# Antibody variants against bacterial peptide deformylase

The target was bacterial peptide deformylase, the enzyme that removes the formyl group from the N-terminus of newly made proteins. The site consisted mainly of strands and loops, and the binder was an antibody Fv.

Target sequence: MRILTIKNKKDLSVLRQKLPFFDLSKAKKSELREVIKQMRAAMKAAPGVGLAANQVGRTERLFVAQVPKSRDSTSDEKFYAILNPKIVKLSEGKIIEEEGCLSVPETYGAVPRAEKVVLEGETLEGKKIRIKAWGLLARVFQHEVDHLDGKTFLDRTKEIYKVEADRRR

Starting binder: VH: QVQLVQSGAEVKKPGASVKVSCKASGYNIYYYPMNWMRQAPGQGLEWMGWILQLGRITTYADKFQGRVTFTLDTSISTAYMELSRLRSDDTAVYYCARNIETDPSIFKYWGQGTLVTVSS VL: DVVMTQSPLSLPVTLGQPASISCRSSQSRLNPRGQPYLHWYLQKPGQSPQLLIYLASNRASGVPDRFSGSGSGTDFTLKISRVEAEDVGVYYCMQKSGPSLTFGQGTKLEIK

Here is the predicted structure of the unmutated complex.
Amino acid sequence: MRILTIKNKKDLSVLRQKLPFFDLSKAKKSELREVIKQMRAAMKAAPGVGLAANQVGRTERLFVAQVPKSRDSTSDEKFYAILNPKIVKLSEGKIIEEEGCLSVPETYGAVPRAEKVVLEGETLEGKKIRIKAWGLLARVFQHEVDHLDGKTFLDRTKEIYKVEADRRR
Amino acid sequence: QVQLVQSGAEVKKPGASVKVSCKASGYNIYYYPMNWMRQAPGQGLEWMGWILQLGRITTYADKFQGRVTFTLDTSISTAYMELSRLRSDDTAVYYCARNIETDPSIFKYWGQGTLVTVSS
Amino acid sequence: DVVMTQSPLSLPVTLGQPASISCRSSQSRLNPRGQPYLHWYLQKPGQSPQLLIYLASNRASGVPDRFSGSGSGTDFTLKISRVEAEDVGVYYCMQKSGPSLTFGQGTKLEIK
């Protein structure tokens, strides 16, 4: 499963597509289960902490993530597979942190994000969910929902900097 | 109770390399940038760059490009700075530092420093 | 390229008297919230640097209220209302500019 980048013109058009909400009751759940499994594997192999479906050329409005609830936590990471996600509440307080993205190679930014969010969506089984998130989890949710809305972190800040590809060491 | 503990002092000859370690506790190093600074004897602080595993971001100050490499081993919560082709003016105390939770430019937590002496 | 200039570089002070340290940047830099990317550190003899003031005017946790920071644009000041013996050390301003961080030369505060 290839991760699309903004350097490729065809990939860019896919990354800029806002993915519509879809009716899960009409979807082939066995196909979606396989997509989620492949996305989780691709996220881990990259490695990353989140991946949106359009980053891998899919058109379903879903993302996967695996993070602890807090950046300071040494506790267990949790896996999320959220279908039809929507951020329904954003705190007024914002935290500035550096973000990069595999779809935006050789680049990072100092990105202000809401400290807390409320995310709504569905599980693969069709159960409606509502998650209150803060810190790192809130940042990842905002980052991934942006992808599904055809946005990247480049749309969220003017503080954008280049990283030399060969200089990761 | 964030804590950064660095490796011990080193004596090196010109042309060698040195690798300084910085073991972190009280947080997960995957999610925070690790900054590196140095201070030559009787001199001011000098920023060398930083590394962040989340997003795979590494930045080196221009002065050190091509000679310094930052790496992480997240399985043992340890950051590394390696400086190659050492010169006598690389003699300094080397520091690792981590930012405050709300802004990556504000260094709240510092290692104790590692003296590297480069002499023939 | 950002140049950070501190004044004075050496500051002998009588115990109990005020002290003032100036920091000038060649360029104004703001974070995404419009706050100055300007911070102050103290390095006491034989110790690692410690954060004193962040974003020009905010005292770090545990810093006594006799320390204050002010300024905007390119000109910033650290003030100590009454110098104590424990205040001895080298004071550094630092600015983030783009991906880079630049320290001032340092101001060595000593008791007369």

All structures were computed, and the effect of each edit was inferred from those predictions rather than measured. Numbering is sequential along each chain. Binder residues are labelled heavy or light, and all others belong to the target.

## The surface around Tyr108 and Tyr161

The first candidate, heavy I57D, replaced a CDR-H2 isoleucine that rested against target Tyr108 and Val163. Compared with the starting design, the variant was predicted to bind far more weakly. It could not be placed reliably on the target, so its contacts were unknown. Aspartate probably suited this largely nonpolar patch poorly, since burying a charge is costly.

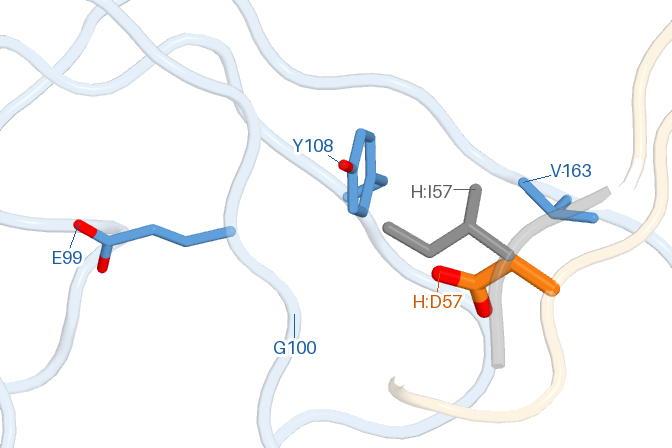
Heavy I57D near target Tyr108 and Val163, with the old side chain gray, the new one orange and target residues blue. Dashes in these pictures mark polar contacts in a single prediction; the discussion ignores those that don't recur across predictions.

Light G98L changed a CDR-L3 glycine that only grazed target Tyr161. Introducing it sharply decreased predicted affinity. No dependable binding geometry emerged; the loop may have lacked room for leucine or needed glycine's backbone freedom.

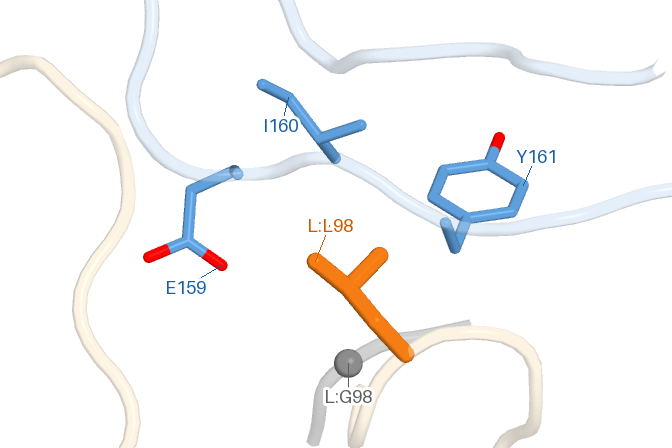
Light G98L with target Glu159, Ile160 and Tyr161.

Heavy W50M replaced a CDR-H2 tryptophan lying against target Glu98 and Tyr108. Introduced into the starting design, it produced a gain in modelled binding and was carried forward. Methionine kept the Tyr108 contact but not the one with Glu98. A slimmer, flexible side chain may have fitted more easily than the rigid ring.

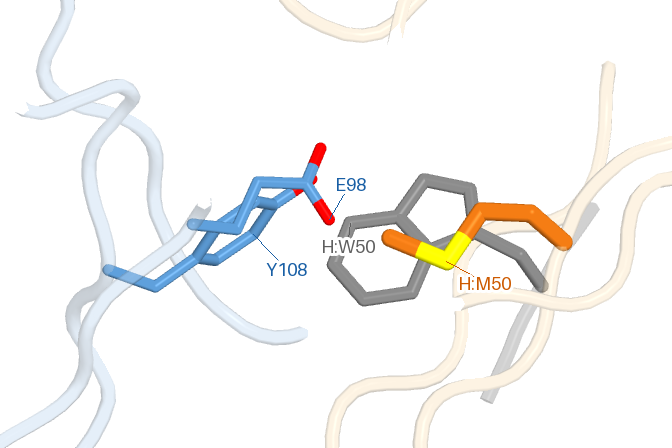
Heavy W50M with target Glu98 and Tyr108.

Light K96R altered a CDR-L3 lysine that leaned on target Tyr161. Given this edit, predicted binding dropped far below that of the best design so far. The complex had no reliable arrangement to inspect. Because the charge was conserved, arginine's broader tip was a plausible cause.

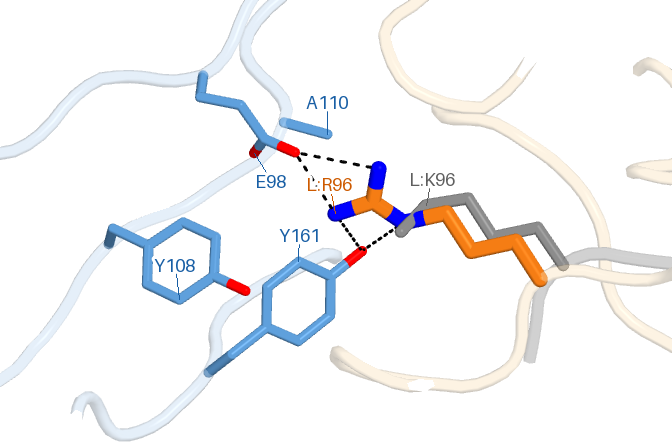
Light K96R with target Glu98, Tyr108, Ala110 and Tyr161.

## The stretch from Lys94 to Gly100

Heavy G55L added a side chain at a CDR-H2 position with no consistent target contact. According to the prediction, it probably enhanced recognition by a large margin, and it was kept alongside heavy W50M. The leucine lay across target Glu98, Glu99 and Gly100. Heavy Leu52, heavy Thr102 and heavy Pro104 gained contacts with Glu98, Ile95 and Glu97, respectively, while light Arg33 lost a hydrogen bond to the Lys94 backbone. Leucine likely filled an open space and settled neighbouring residues against the strand.

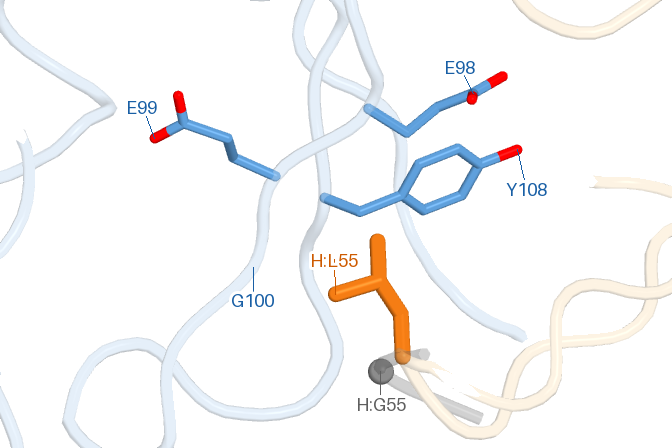
Heavy G55L with target Glu98, Glu99, Gly100 and Tyr108.

Light R33L replaced that CDR-L1 arginine, which still touched target Ile96. Against the best design so far, the variant was predicted to bind more tightly, and the edit was retained. Leucine contacted Lys94, Ile96 and Pro112, although heavy Thr102 lost its contact with Ile95. A branched hydrocarbon probably matched Ile96, Pro112 and the carbon stem of Lys94 better than a positive side chain did.

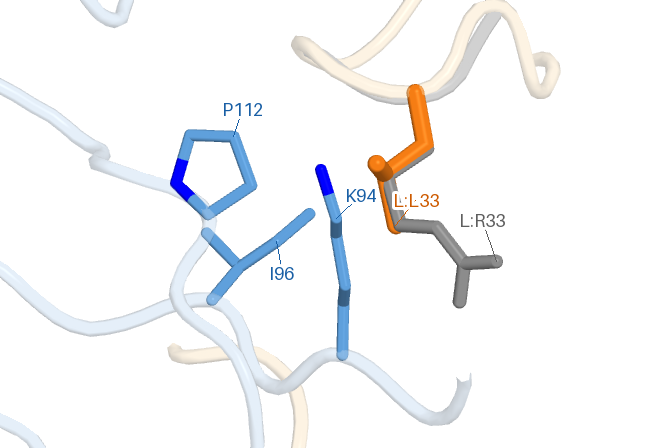
Light R33L with target Lys94, Ile96 and Pro112.

## The Arg71 loop and the surroundings of Ile96

Heavy Y27D changed a CDR-H1 tyrosine at the fringe of target Arg71 and Asp72. Introducing it left computed affinity essentially unchanged, and it was not kept. Aspartate formed a salt bridge with Arg71, and heavy Asn28 and heavy Asn99 gained hydrogen bonds to the same loop. Lost packing at Tyr108 and Glu159 may have offset these additions.

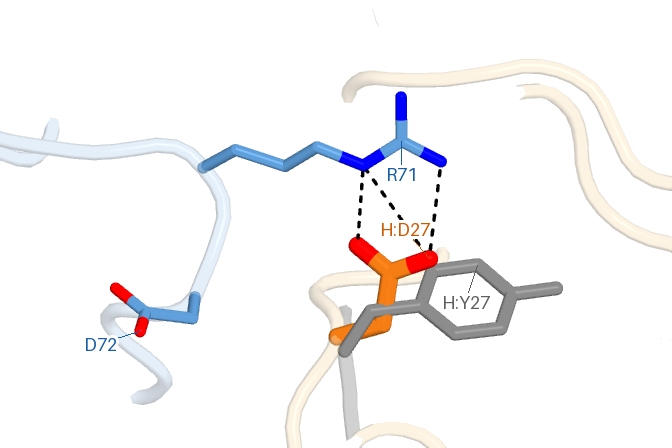
Heavy Y27D with target Arg71 and Asp72.

Heavy T102I replaced a CDR-H3 threonine whose backbone was hydrogen-bonded to that of target Ile96. In the best design so far, it produced no net change in predicted binding and was set aside. The bond persisted with isoleucine, suggesting that the main chain did the work here.

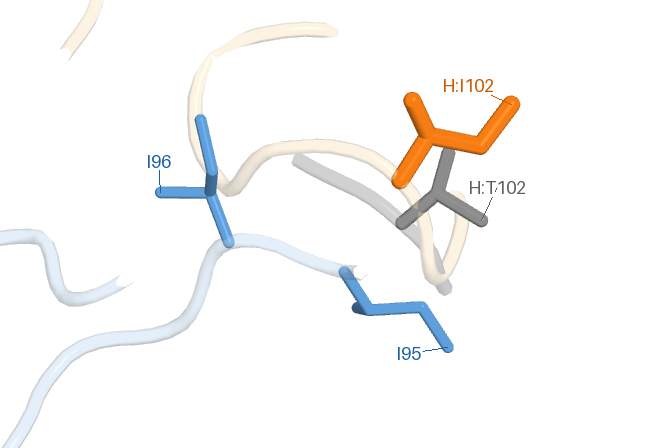
Heavy T102I with target Ile95 and Ile96.

Light P32S changed a CDR-L1 proline nestled among target Ile96, Ala110, Pro112 and Glu159. With this edit, modelled binding dropped. Serine still touched Pro112 and formed hydrogen bonds to Thr157 and Glu159, but no longer packed against Ile96 or Ala110. The polar bonds apparently did not make up for proline's fit and rigidity.

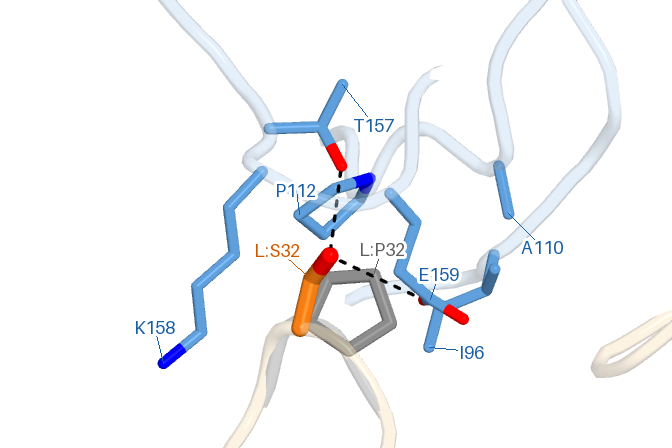
Light P32S with target Ile96, Ala110, Pro112, Thr157 and Glu159.

Heavy Y27F removed the hydroxyl from the tyrosine bordering target Arg71 and Asp72. As modelled, it probably left recognition intact, and tyrosine was retained. Phenylalanine only brushed Arg71, Asp72 and Ser73, so the hydroxyl seemed to contribute little.

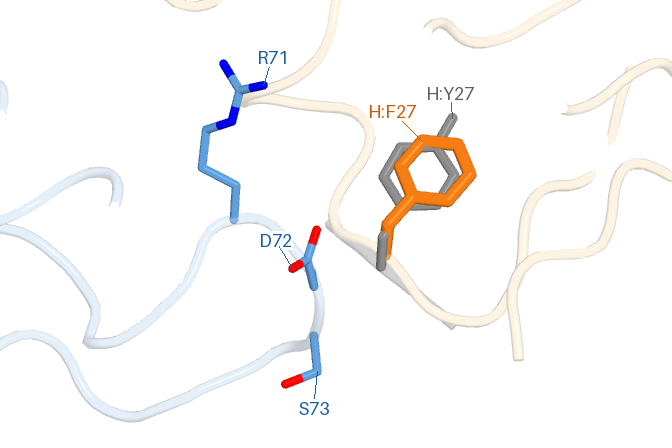
Heavy Y27F with target Arg71, Asp72 and Ser73.

## The heavy-chain loops facing Glu98, Pro47 and Arg71

Heavy L55G restored glycine in place of the leucine covering target Glu98, Glu99 and Gly100. The variant was predicted to bind more weakly than the best design so far. Glycine made no lasting contact, heavy Leu52 parted from Glu98, heavy Ile57 from Val163 and light Tyr37 from Glu159. This supported the inference that leucine steadied the wider interface.

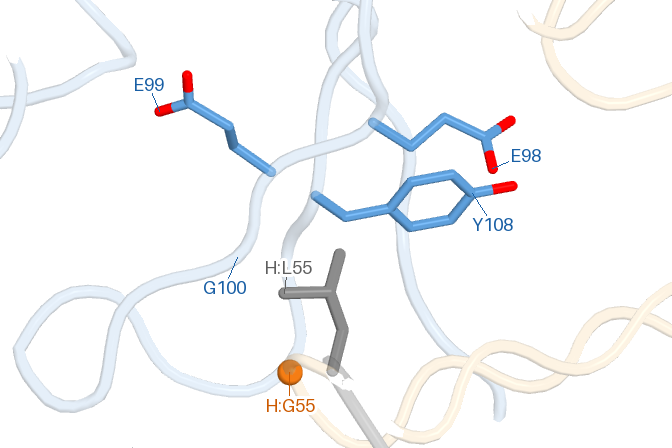
Heavy L55G with target Glu98, Glu99, Gly100 and Tyr108.

Heavy R56L replaced a CDR-H2 arginine resting on target Pro47. Introducing it left expected affinity about the same, and it was not adopted. Leucine also touched Pro47, suggesting that this contact needed no charge.

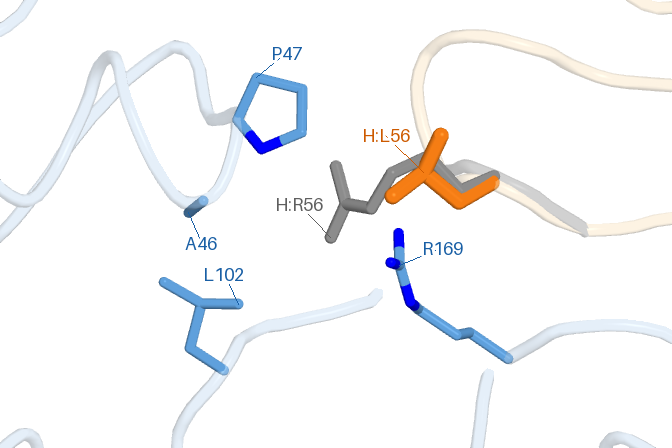
Heavy R56L with target Ala46, Pro47, Leu102 and Arg169.

Heavy Y27R put a positive charge where tyrosine skirted target Arg71 and Asp72. It produced no net change in computed binding, so the best design so far stood. Arginine made only glancing contact with these residues and Glu97, while heavy Tyr32 lost its packing on Arg71 and heavy Met50 on Tyr108. Tolerance of aromatic, acidic and basic residues suggested a peripheral position.

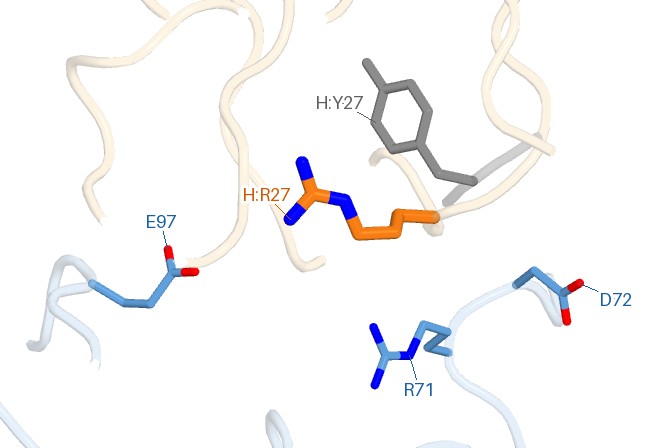
Heavy Y27R with target Arg71, Asp72 and Glu97.

Heavy P33R changed a CDR-H1 proline that scarcely reached target Glu98. Given this edit, predicted binding fell. Arginine formed a salt bridge with Glu98, and light Lys96 formed one with Glu159, but heavy Met50, heavy Leu52 and heavy Leu55 lost contact with Tyr108, Glu98 and Gly100, respectively. The long side chain probably disturbed CDR-H2 packing that mattered more than the charge pairs.

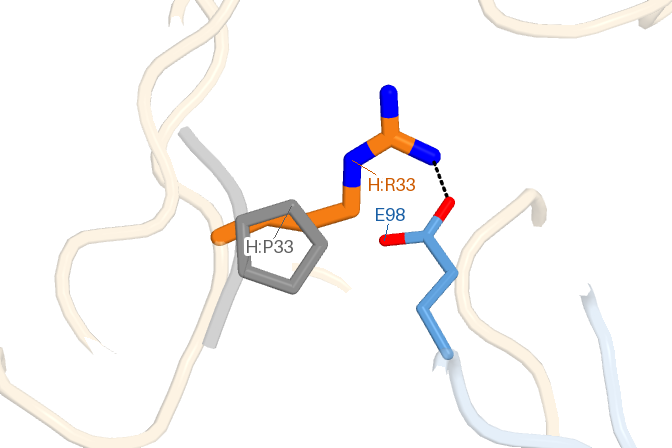
Heavy P33R with target Glu98.

## The binder prolines beside Ile96

Heavy P104S replaced a CDR-H3 proline lying along target Ile96, Glu97 and Glu98. By the prediction, it probably preserved recognition, and it was not carried forward. Serine made a backbone-to-backbone hydrogen bond with Ile96 and a hydrogen bond to Glu98, which may have balanced the lost packing.

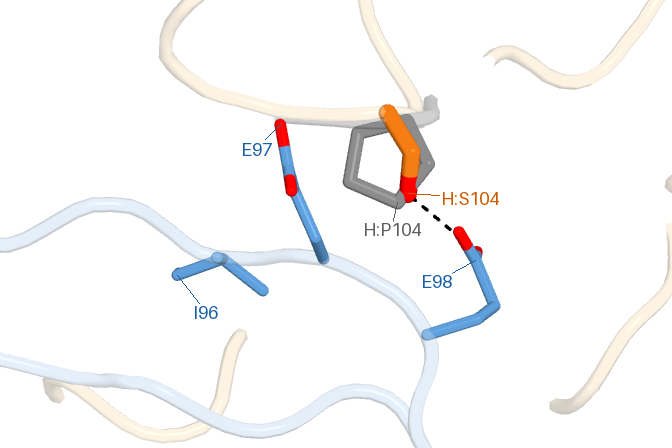
Heavy P104S with target Ile96, Glu97 and Glu98.

Light P32W substituted tryptophan for the proline contacting target Ile96, Ala110, Pro112 and Glu159. This candidate was predicted to bind far more weakly than the best design so far. Tryptophan kept only the Ile96 and Pro112 contacts, and neighbouring light Leu33 lost its hold on both. The large ring probably crowded the leucine out.

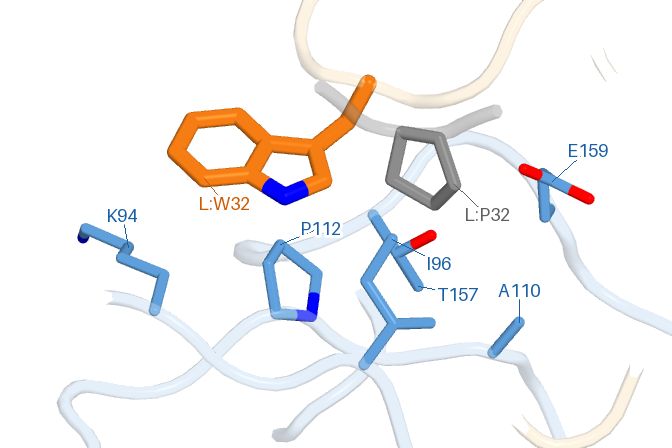
Light P32W with target Lys94, Ile96, Ala110, Pro112 and Glu159.

## The whole interface

The best design overall combined heavy W50M/G55L with light R33L. It was predicted to bind far better than the start, and its interface was modelled with confidence.

Final binder: VH: QVQLVQSGAEVKKPGASVKVSCKASGYNIYYYPMNWMRQAPGQGLEWMGMILQLLRITTYADKFQGRVTFTLDTSISTAYMELSRLRSDDTAVYYCARNIETDPSIFKYWGQGTLVTVSS VL: DVVMTQSPLSLPVTLGQPASISCRSSQSRLNPLGQPYLHWYLQKPGQSPQLLIYLASNRASGVPDRFSGSGSGTDFTLKISRVEAEDVGVYYCMQKSGPSLTFGQGTKLEIK

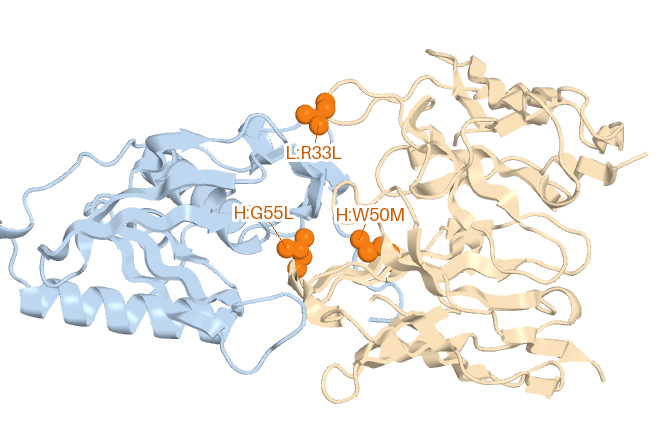
The final complex, with the target pale blue, the binder pale orange and the side chains of heavy W50M/G55L and light R33L as orange spheres.

The predictions favored well-fitted nonpolar side chains along target Lys94 to Gly100 and the adjoining Tyr108 and Pro112, despite the site's many glutamates. The preferred residues were leucine at heavy 55 and light 33, methionine over tryptophan at heavy 50, isoleucine at heavy 57 and proline at light 32. Near target Tyr161, they favored keeping light Lys96 and light Gly98. Heavy positions 27, 56, 102 and 104 tolerated the replacements tried without benefiting from them.

They disfavored a negative charge at heavy 57, loss of the side chain at heavy 55, serine at light 32, and the bulkier residues tried at heavy 33 and light 32, 96 and 98. New salt bridges and hydrogen bonds brought no predicted gain in candidates that also gave up existing packing.